Our target is a DUF222 domain-containing protein from Gordonia, or possibly one domain of it, and our binder is a helical minibinder of 93 residues.

Here is the target: MPISPSYFPGRDKRAIVTMSPVLHALGLLTDADLDRVHALIDRAEMASRTAYEAASLTLAAATTVGTKLAADDKVDSVRILKAATDLPSQNAVDAVATSIYETCIIAARDIAFANTGQIAGTLTEQYEQISDEFHTLDLGGVRSDRAAIDAGKVDEFRQFHHLQDSYNALREIHALARDNHLIPTPRMDSEHGEHWKFRLPKDRMQALGADELGRFAEELRRRPYCPTTRDEALAIGAGWGNAA

And here is the starting design: SEEIEEEVEEQLEELLDAAEEMVEELKELLEGGEKDAEVFEDLRESKMDLAEIRIELKELKGIGGVDKDILEEIQELLKEIEELIDEVSEMLR

Predicted complex (target, then binder):
């Protein structure tokens, strides 16, 4: 009765290669399991390369045998057929390579994505950590690199830039997880909106400033998050209309 | 049941997404013009994915409740994928 989840070996391999280092960086994949995933991907790729090389070698061998037989006064149909049967079966090579490839990709997927249910919570926790660090940061009213130098706040302003970089990296990870179907996403065009990325609507008055610092402060004021379910995001979006 | 209809629609949309991604990937292989083992490996992967889409589409048709507009779009994409696979195969010769 239940429809099985889709499995596409090629797409899954690309998702595993893209996401394994990301999941490792998030603490959702151990060093040992990352090594196992890499070994399985290497094995799958080796199987495909072997099938490719076997096809080339079989053609070269057939050409060589044909050239020898063309020069033989005693060639007949029996010798031609025997020579053909002595060559490897490319269909058998392809079937073995496909079986190795699919088996390895399924195993690699099971290892790499074992903890992907924790992506949303992990991202949200890290957004909250960035926000907490930003709000404890004493910039003393400094809003630029130059003002930071003049006020002796260089270390603090450098930390602000570090928090920006961390936030941007986290947004990139968030986008990769979405694009690789590892977190909830809209099902229909009417469901799209910034409530998939923020708990609060944008302040159109720019009360925190229109400069670089003000825009980052506004991003954090909106409480960045990753929804754990589609329904969570939709409920947040509905709340924007009701709370206003 | 409505639960089965939602699962069929969800799976059908996943097949559409997979087919669209395959078209883009195959066009990139043609635009790159490389003739090495990595292009051959990607072509093999695309053929495996195409075969899986066909299997799953046949299963969904057997269940019924398939959105005819989405089905038609997937079938057009499968024709385009077959043509692109032929073009990449010819490029590799």

The site includes the target's N-terminal loop, with I3, S6, Y7 and F8, and the helix that follows, from P9 to R14. Nearby helices present S48, R49 and Y52, along with D94, T98, Y101 and E102, while H181 and R187 lie in loops. The binder meets this surface with its first two helices.

All structures and outcomes here come from a prediction model rather than measurement, and real binding may differ. Each trial makes one or two swaps in the best design so far, the template, and is compared with it.

We begin with A37P and R44M, which together are expected to reduce affinity. In the template, the binder's loop residue A37 rests against target Y52, and R44 on the second helix hydrogen-bonds to target T98 and the backbone of D94. Methionine cannot donate those bonds, but the variant's placement is too uncertain to read new contacts, and neither swap can be singled out.

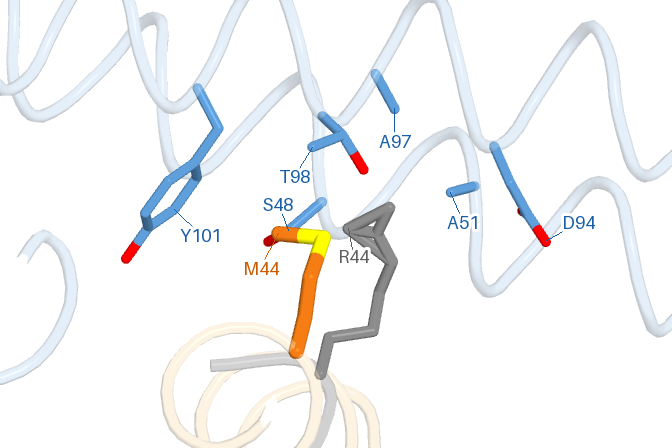
R44M near target D94, T98 and Y101, with the old side chain gray, the new one orange and target residues blue. In every panel, a dashed line is a polar contact in that particular model; the text counts only contacts that most of the models share.

The second trial pairs A37P with E41M and gives a better predicted binder. P37 loses its contact with target Y52. On the second helix, M41 trades a salt bridge to target R49 for contact with target E45, staying against S48, while binder E38 takes over the bridge and F40 also meets R49. A neutral side chain may sit more comfortably beside the target's glutamate, though the credit is shared. Both swaps enter the template.

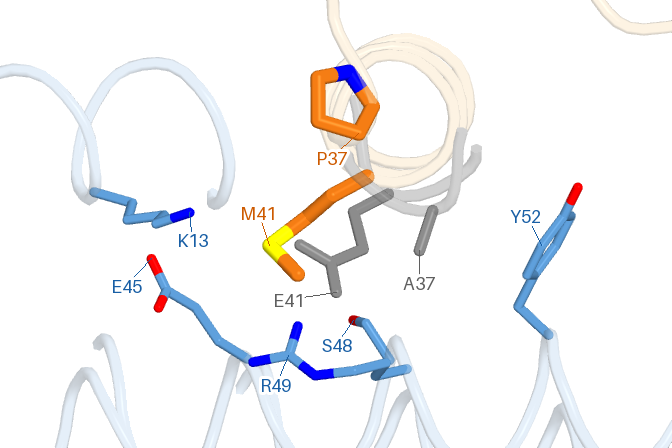
E41M and A37P, with target E45, S48, R49 and Y52.

Next come Q11N and F40Y, and this variant underperforms in silico. On the first helix, Q11 lies against target I3 and hydrogen-bonds to S6; the shorter asparagine only grazes that loop. Binder Y40 keeps contact with target Y52 but leaves R49. Lost reach at position 11 is one plausible cause.

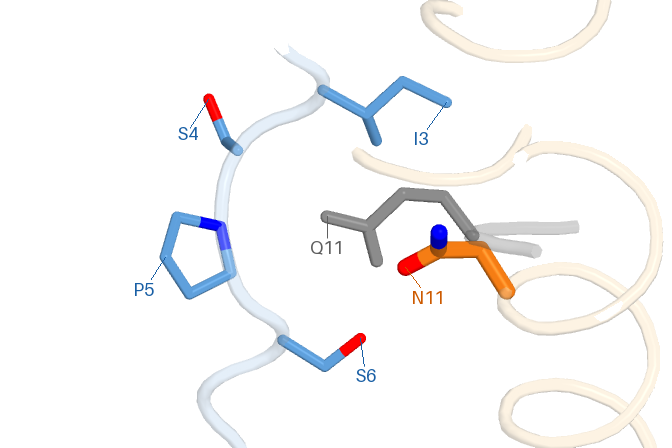
Q11N beside target I3, S4 and S6.

R44K with I63V is expected to reduce affinity sharply. The template's R44 touches target S48, forms a salt bridge with D94, and hydrogen-bonds to the D94 backbone and T98. Lysine keeps the charge but merely brushes target A51 and D94, perhaps because it lacks arginine's broad array of donors. The smaller V63 also loses target I3, so either swap could contribute.

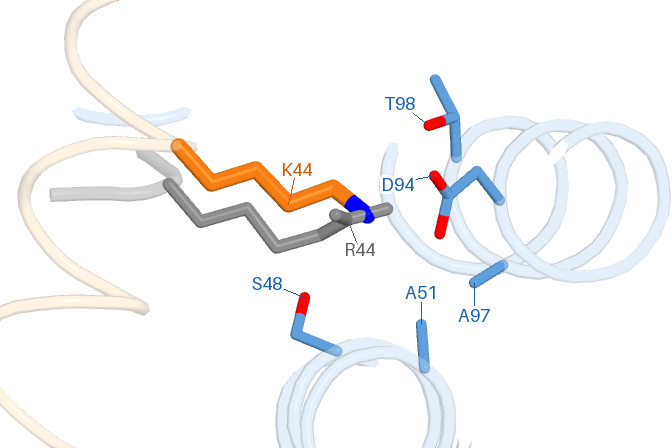
R44K among target S48, A51, D94 and T98.

With L15K alone, we get a poorer predicted binder. L15, on the first helix, lies against the ring of target F8. The variant docks differently, with lysine touching target I3 and hydrogen-bonding to the S4 backbone. The patch around F8 appears to prefer a nonpolar partner.

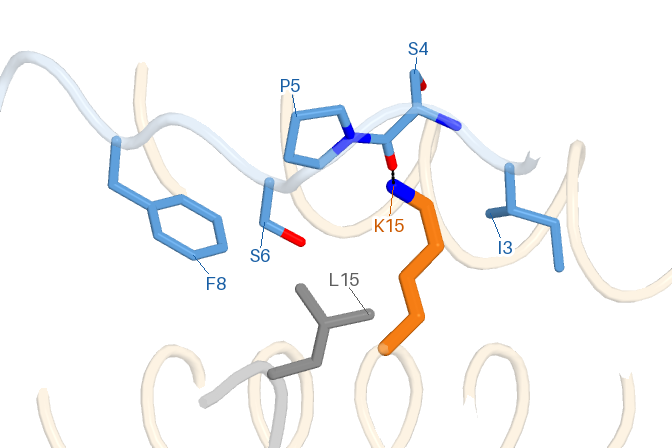
L15K with target I3, S4 and F8.

The sixth trial combines R44Q and D49W and underperforms badly in silico. Besides removing the arginine, it replaces binder D49, which touches target F8 and G10 and accepts hydrogen bonds from the backbone of G10 and R11. Aspartate suits the exposed amides at the start of a helix, and tryptophan cannot play that part. The model finds no reliable arrangement, so the new contacts are unknown.

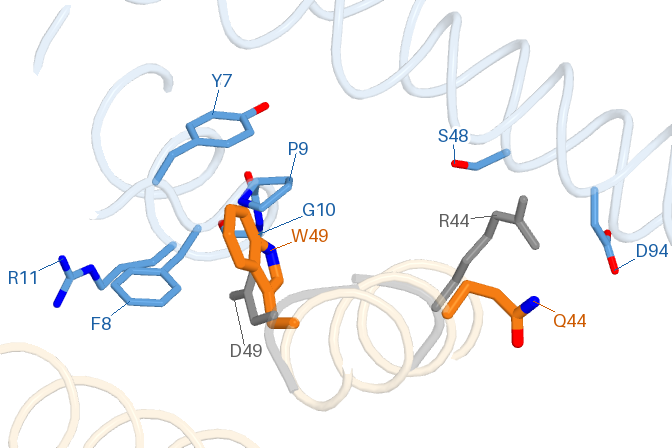
D49W and R44Q laid onto the earlier design's pose, near target F8, G10, R11 and D94.

E45N together with M48Y makes a much poorer predicted binder. The binder's own E45, on the second helix, forms a salt bridge with target K13 and a hydrogen bond with Y101, while M48 rests on target T98 and Y101. We lose a charge and add a rigid ring at once. Either might disturb the fit, and the docking is too doubtful to say which.

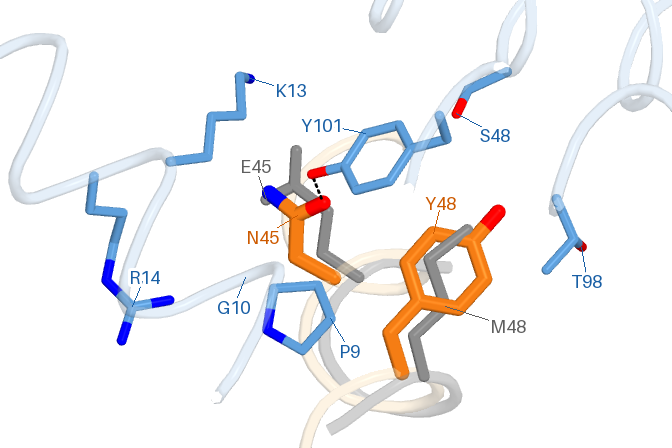
E45N and M48Y, with target K13, T98 and Y101.

Now take E21A, which is expected to reduce affinity. E21 reaches from the first helix to hydrogen-bond with target H181, and alanine makes no lasting contact. Binder E38 and F40 also lose hold of target R49, so the cost may extend beyond the missing hydrogen bond.

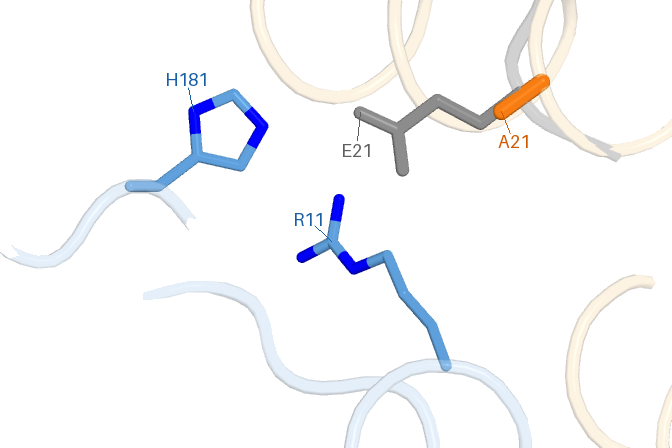
E21A near target R11 and H181.

In the ninth trial, E25I and E52W yield a variant that outperforms the template in silico. I25, on the first helix, touches target R14 just as the glutamate did. On the second helix, E52 lay against target F8, whereas W52 covers Y7 and P9 and hydrogen-bonds to E102. An indole offers both a broad face and a donor, which may explain the gain, although the swaps are not tested apart. We carry both forward.

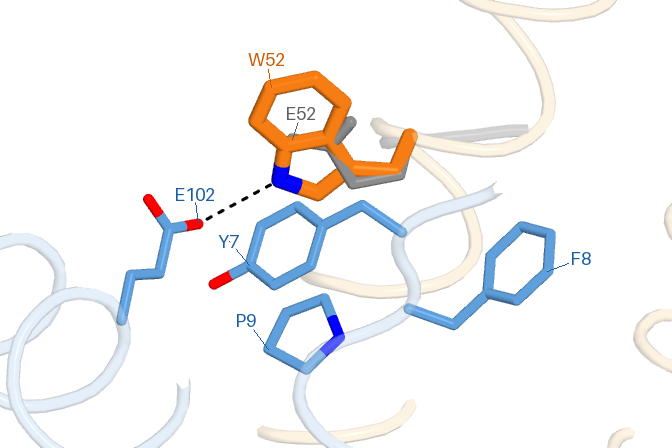
E52W with target Y7, F8, P9 and E102.

For E45Y, the expectation is a large drop in affinity. The binder loses its salt bridge to target K13 and hydrogen bond to Y101. It settles in another orientation, where tyrosine touches target P9, Y101 and E102 and hydrogen-bonds to E102. The glutamate probably helps set the binder's position, and these new contacts do not compensate.

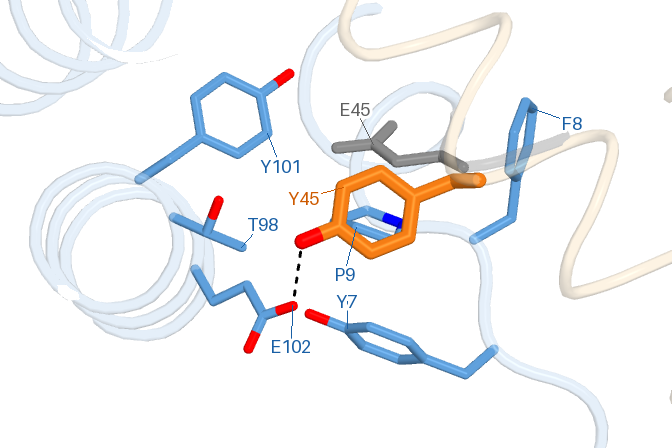
E45Y, with the old binder laid onto the new pose, near target P9, Y101 and E102.

Then we have D17W and F40I, a poorer predicted binder. On the first helix, D17 forms a salt bridge with target R187; tryptophan lies against R187 and H181 but cannot pair with the charge. Binder I40 still touches target Y52. The lost bridge may be responsible, as may the lost ring at position 40.

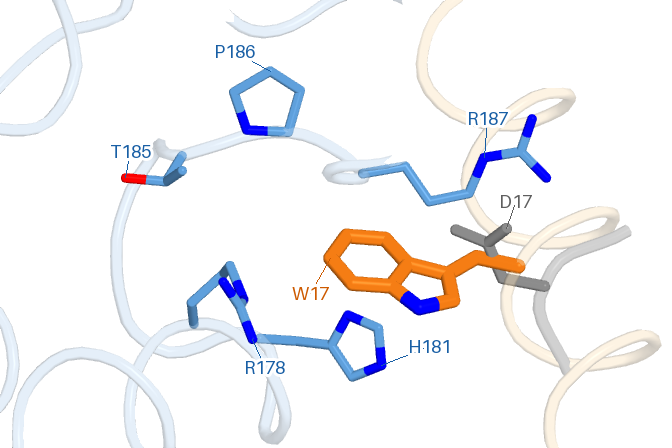
D17W beside target H181 and R187.

M48I is expected to enhance affinity. The template's methionine touches target P9, T98 and Y101. Isoleucine keeps all of these and adds E102, which binder W52 now also lies against. A compact, branched side chain seems to fit this hollow more snugly than a long, flexible one. I48 joins the template.

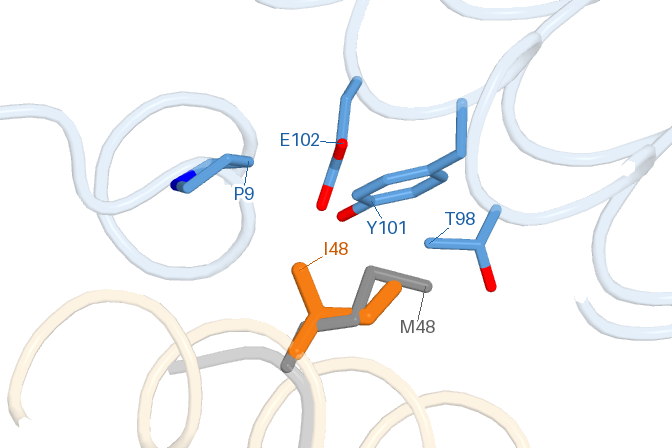
M48I among target P9, T98, Y101 and E102.

The thirteenth trial, E7Q with R44Y, underperforms in silico. On the first helix, Q7 stays against target I3 and adds a hydrogen bond to its backbone. Binder Y44 touches target S48 and Y101 and hydrogen-bonds to T98, but the arginine's bonds to D94 are gone. That loss looks like the likelier cause.

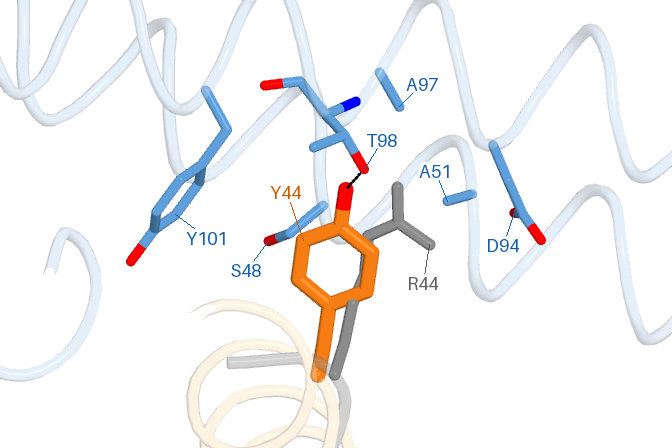
R44Y with target S48, D94, T98 and Y101.

Combining F40W and I48A gives a far poorer predicted binder. W40 meets target Y52, as phenylalanine did. Binder A48, however, hardly reaches target P9 and abandons T98, Y101 and E102. An underfilled hollow is the natural reading, though the tryptophan may contribute, and new contacts from the first helix do not make up the difference.

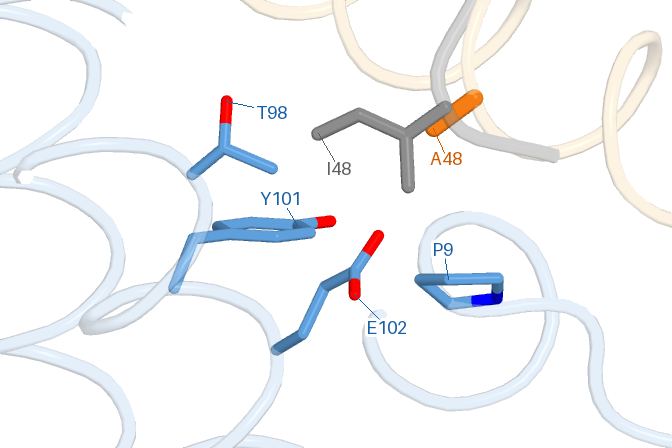
I48A facing target P9, T98, Y101 and E102.

R44F and W52Y together are expected to reduce affinity. Binder Y52 preserves the tryptophan's contacts, including the hydrogen bond to target E102, and adds F8. F44 rests against target S48, A97 and Y101 but cannot bond to D94 or T98. The contacts point toward position 44, without isolating it.

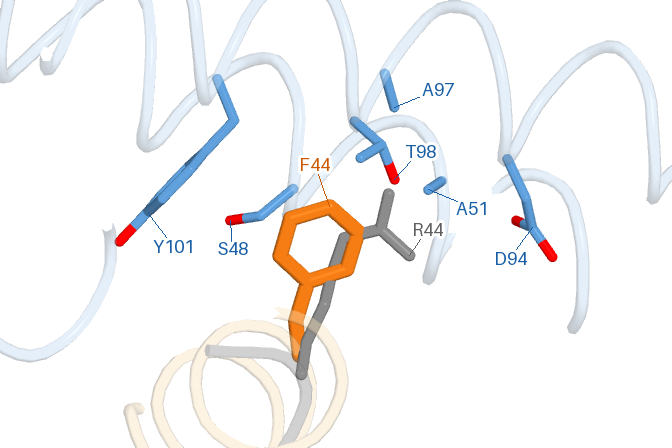
R44F with target S48, D94, A97, T98 and Y101.

On its own, R44A underperforms by a wide margin in silico. Alanine gives up the arginine's hold on target S48, D94 and T98, and binder E21 also loses its bond to target H181. With no companion swap, this shows directly how much the predicted interface depends on position 44.

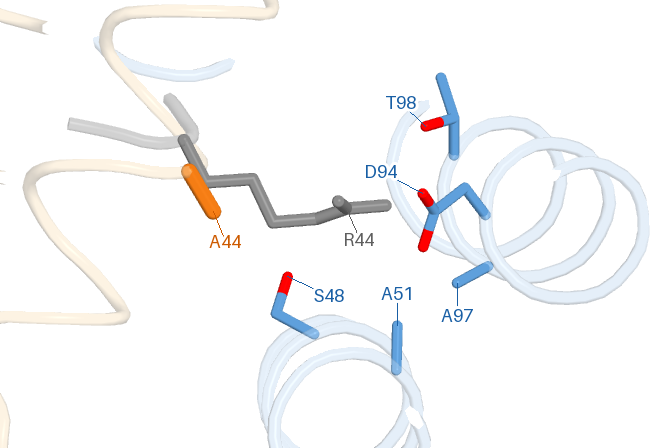
R44A opposite target S48, D94 and T98.

R44Q, this time alone, is also a much poorer predicted binder. Glutamine can donate hydrogen bonds, yet it makes no persistent target contact, and the bond from binder E21 to target H181 again disappears. Given lysine's behavior earlier, the site seems to need arginine's reach, charge and donor geometry together.

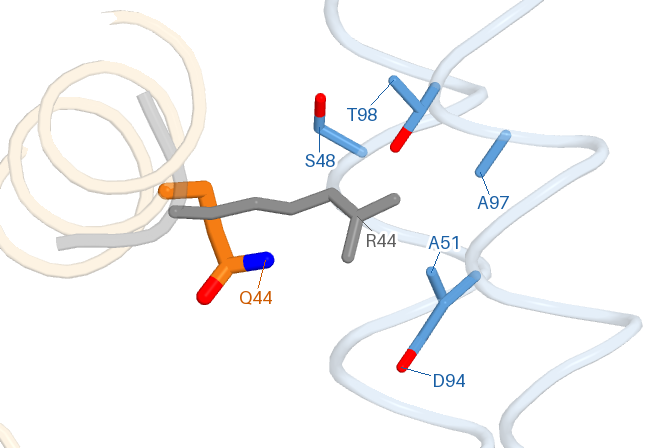
R44Q near target S48, D94 and T98.

I4T is expected to leave affinity about the same. I4, at the start of the first helix, only skims target M1 and I3, and threonine skims I3. This position appears peripheral, and the template stays as it is.

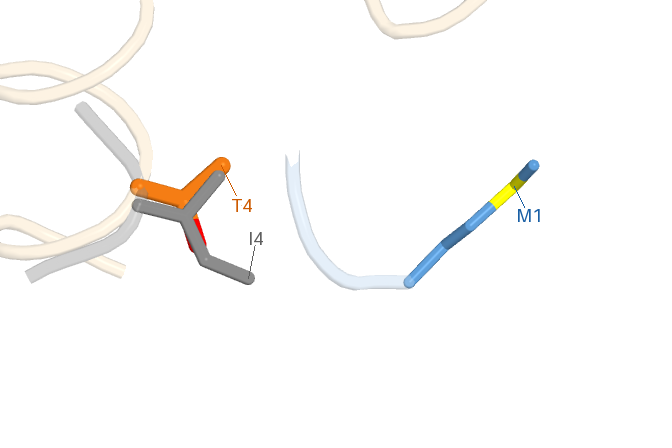
I4T near target M1.

The best design overall therefore carries E25I, A37P, E41M, M48I and E52W. It is a far better predicted binder than the starting design, and the model is confident in its interface.

Here is its sequence: SEEIEEEVEEQLEELLDAAEEMVEILKELLEGGEKDPEVFMDLRESKIDLAWIRIELKELKGIGGVDKDILEEIQELLKEIEELIDEVSEMLR

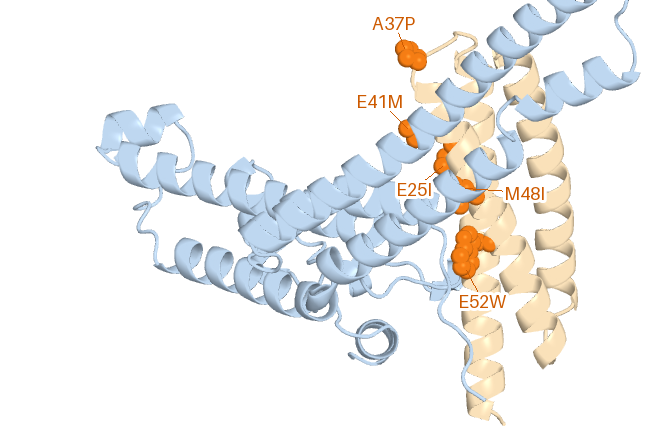
The whole final complex, with the target pale blue, the binder pale orange and side chains that differ from the start as orange spheres.

So what does this target want? Along the binder's second helix, the predictions favor arginine at 44 for target D94 and T98, and glutamate at 45 for target K13 and Y101. They favor a compact hydrophobic residue at 48, with isoleucine the best of those tried, against target P9, T98 and Y101. With less direct evidence, they support aspartate at 49 for the backbone of target G10 and R11, methionine at 41, and tryptophan at 52 to cover target Y7 and P9 while bonding to E102.

On the first helix, they favor leucine at 15 against target F8 and glutamate at 21 for target H181. Paired swaps also suggest keeping glutamine at 11 for the target's N-terminal loop and aspartate at 17 for target R187. Position 4 tolerates threonine.

The predictions argue against replacing the binder's R44, even with lysine, against a charge at 15, and probably against shrinking 48 to alanine. They also discourage trading a charge pair for an aromatic ring, even when that ring finds contacts of its own.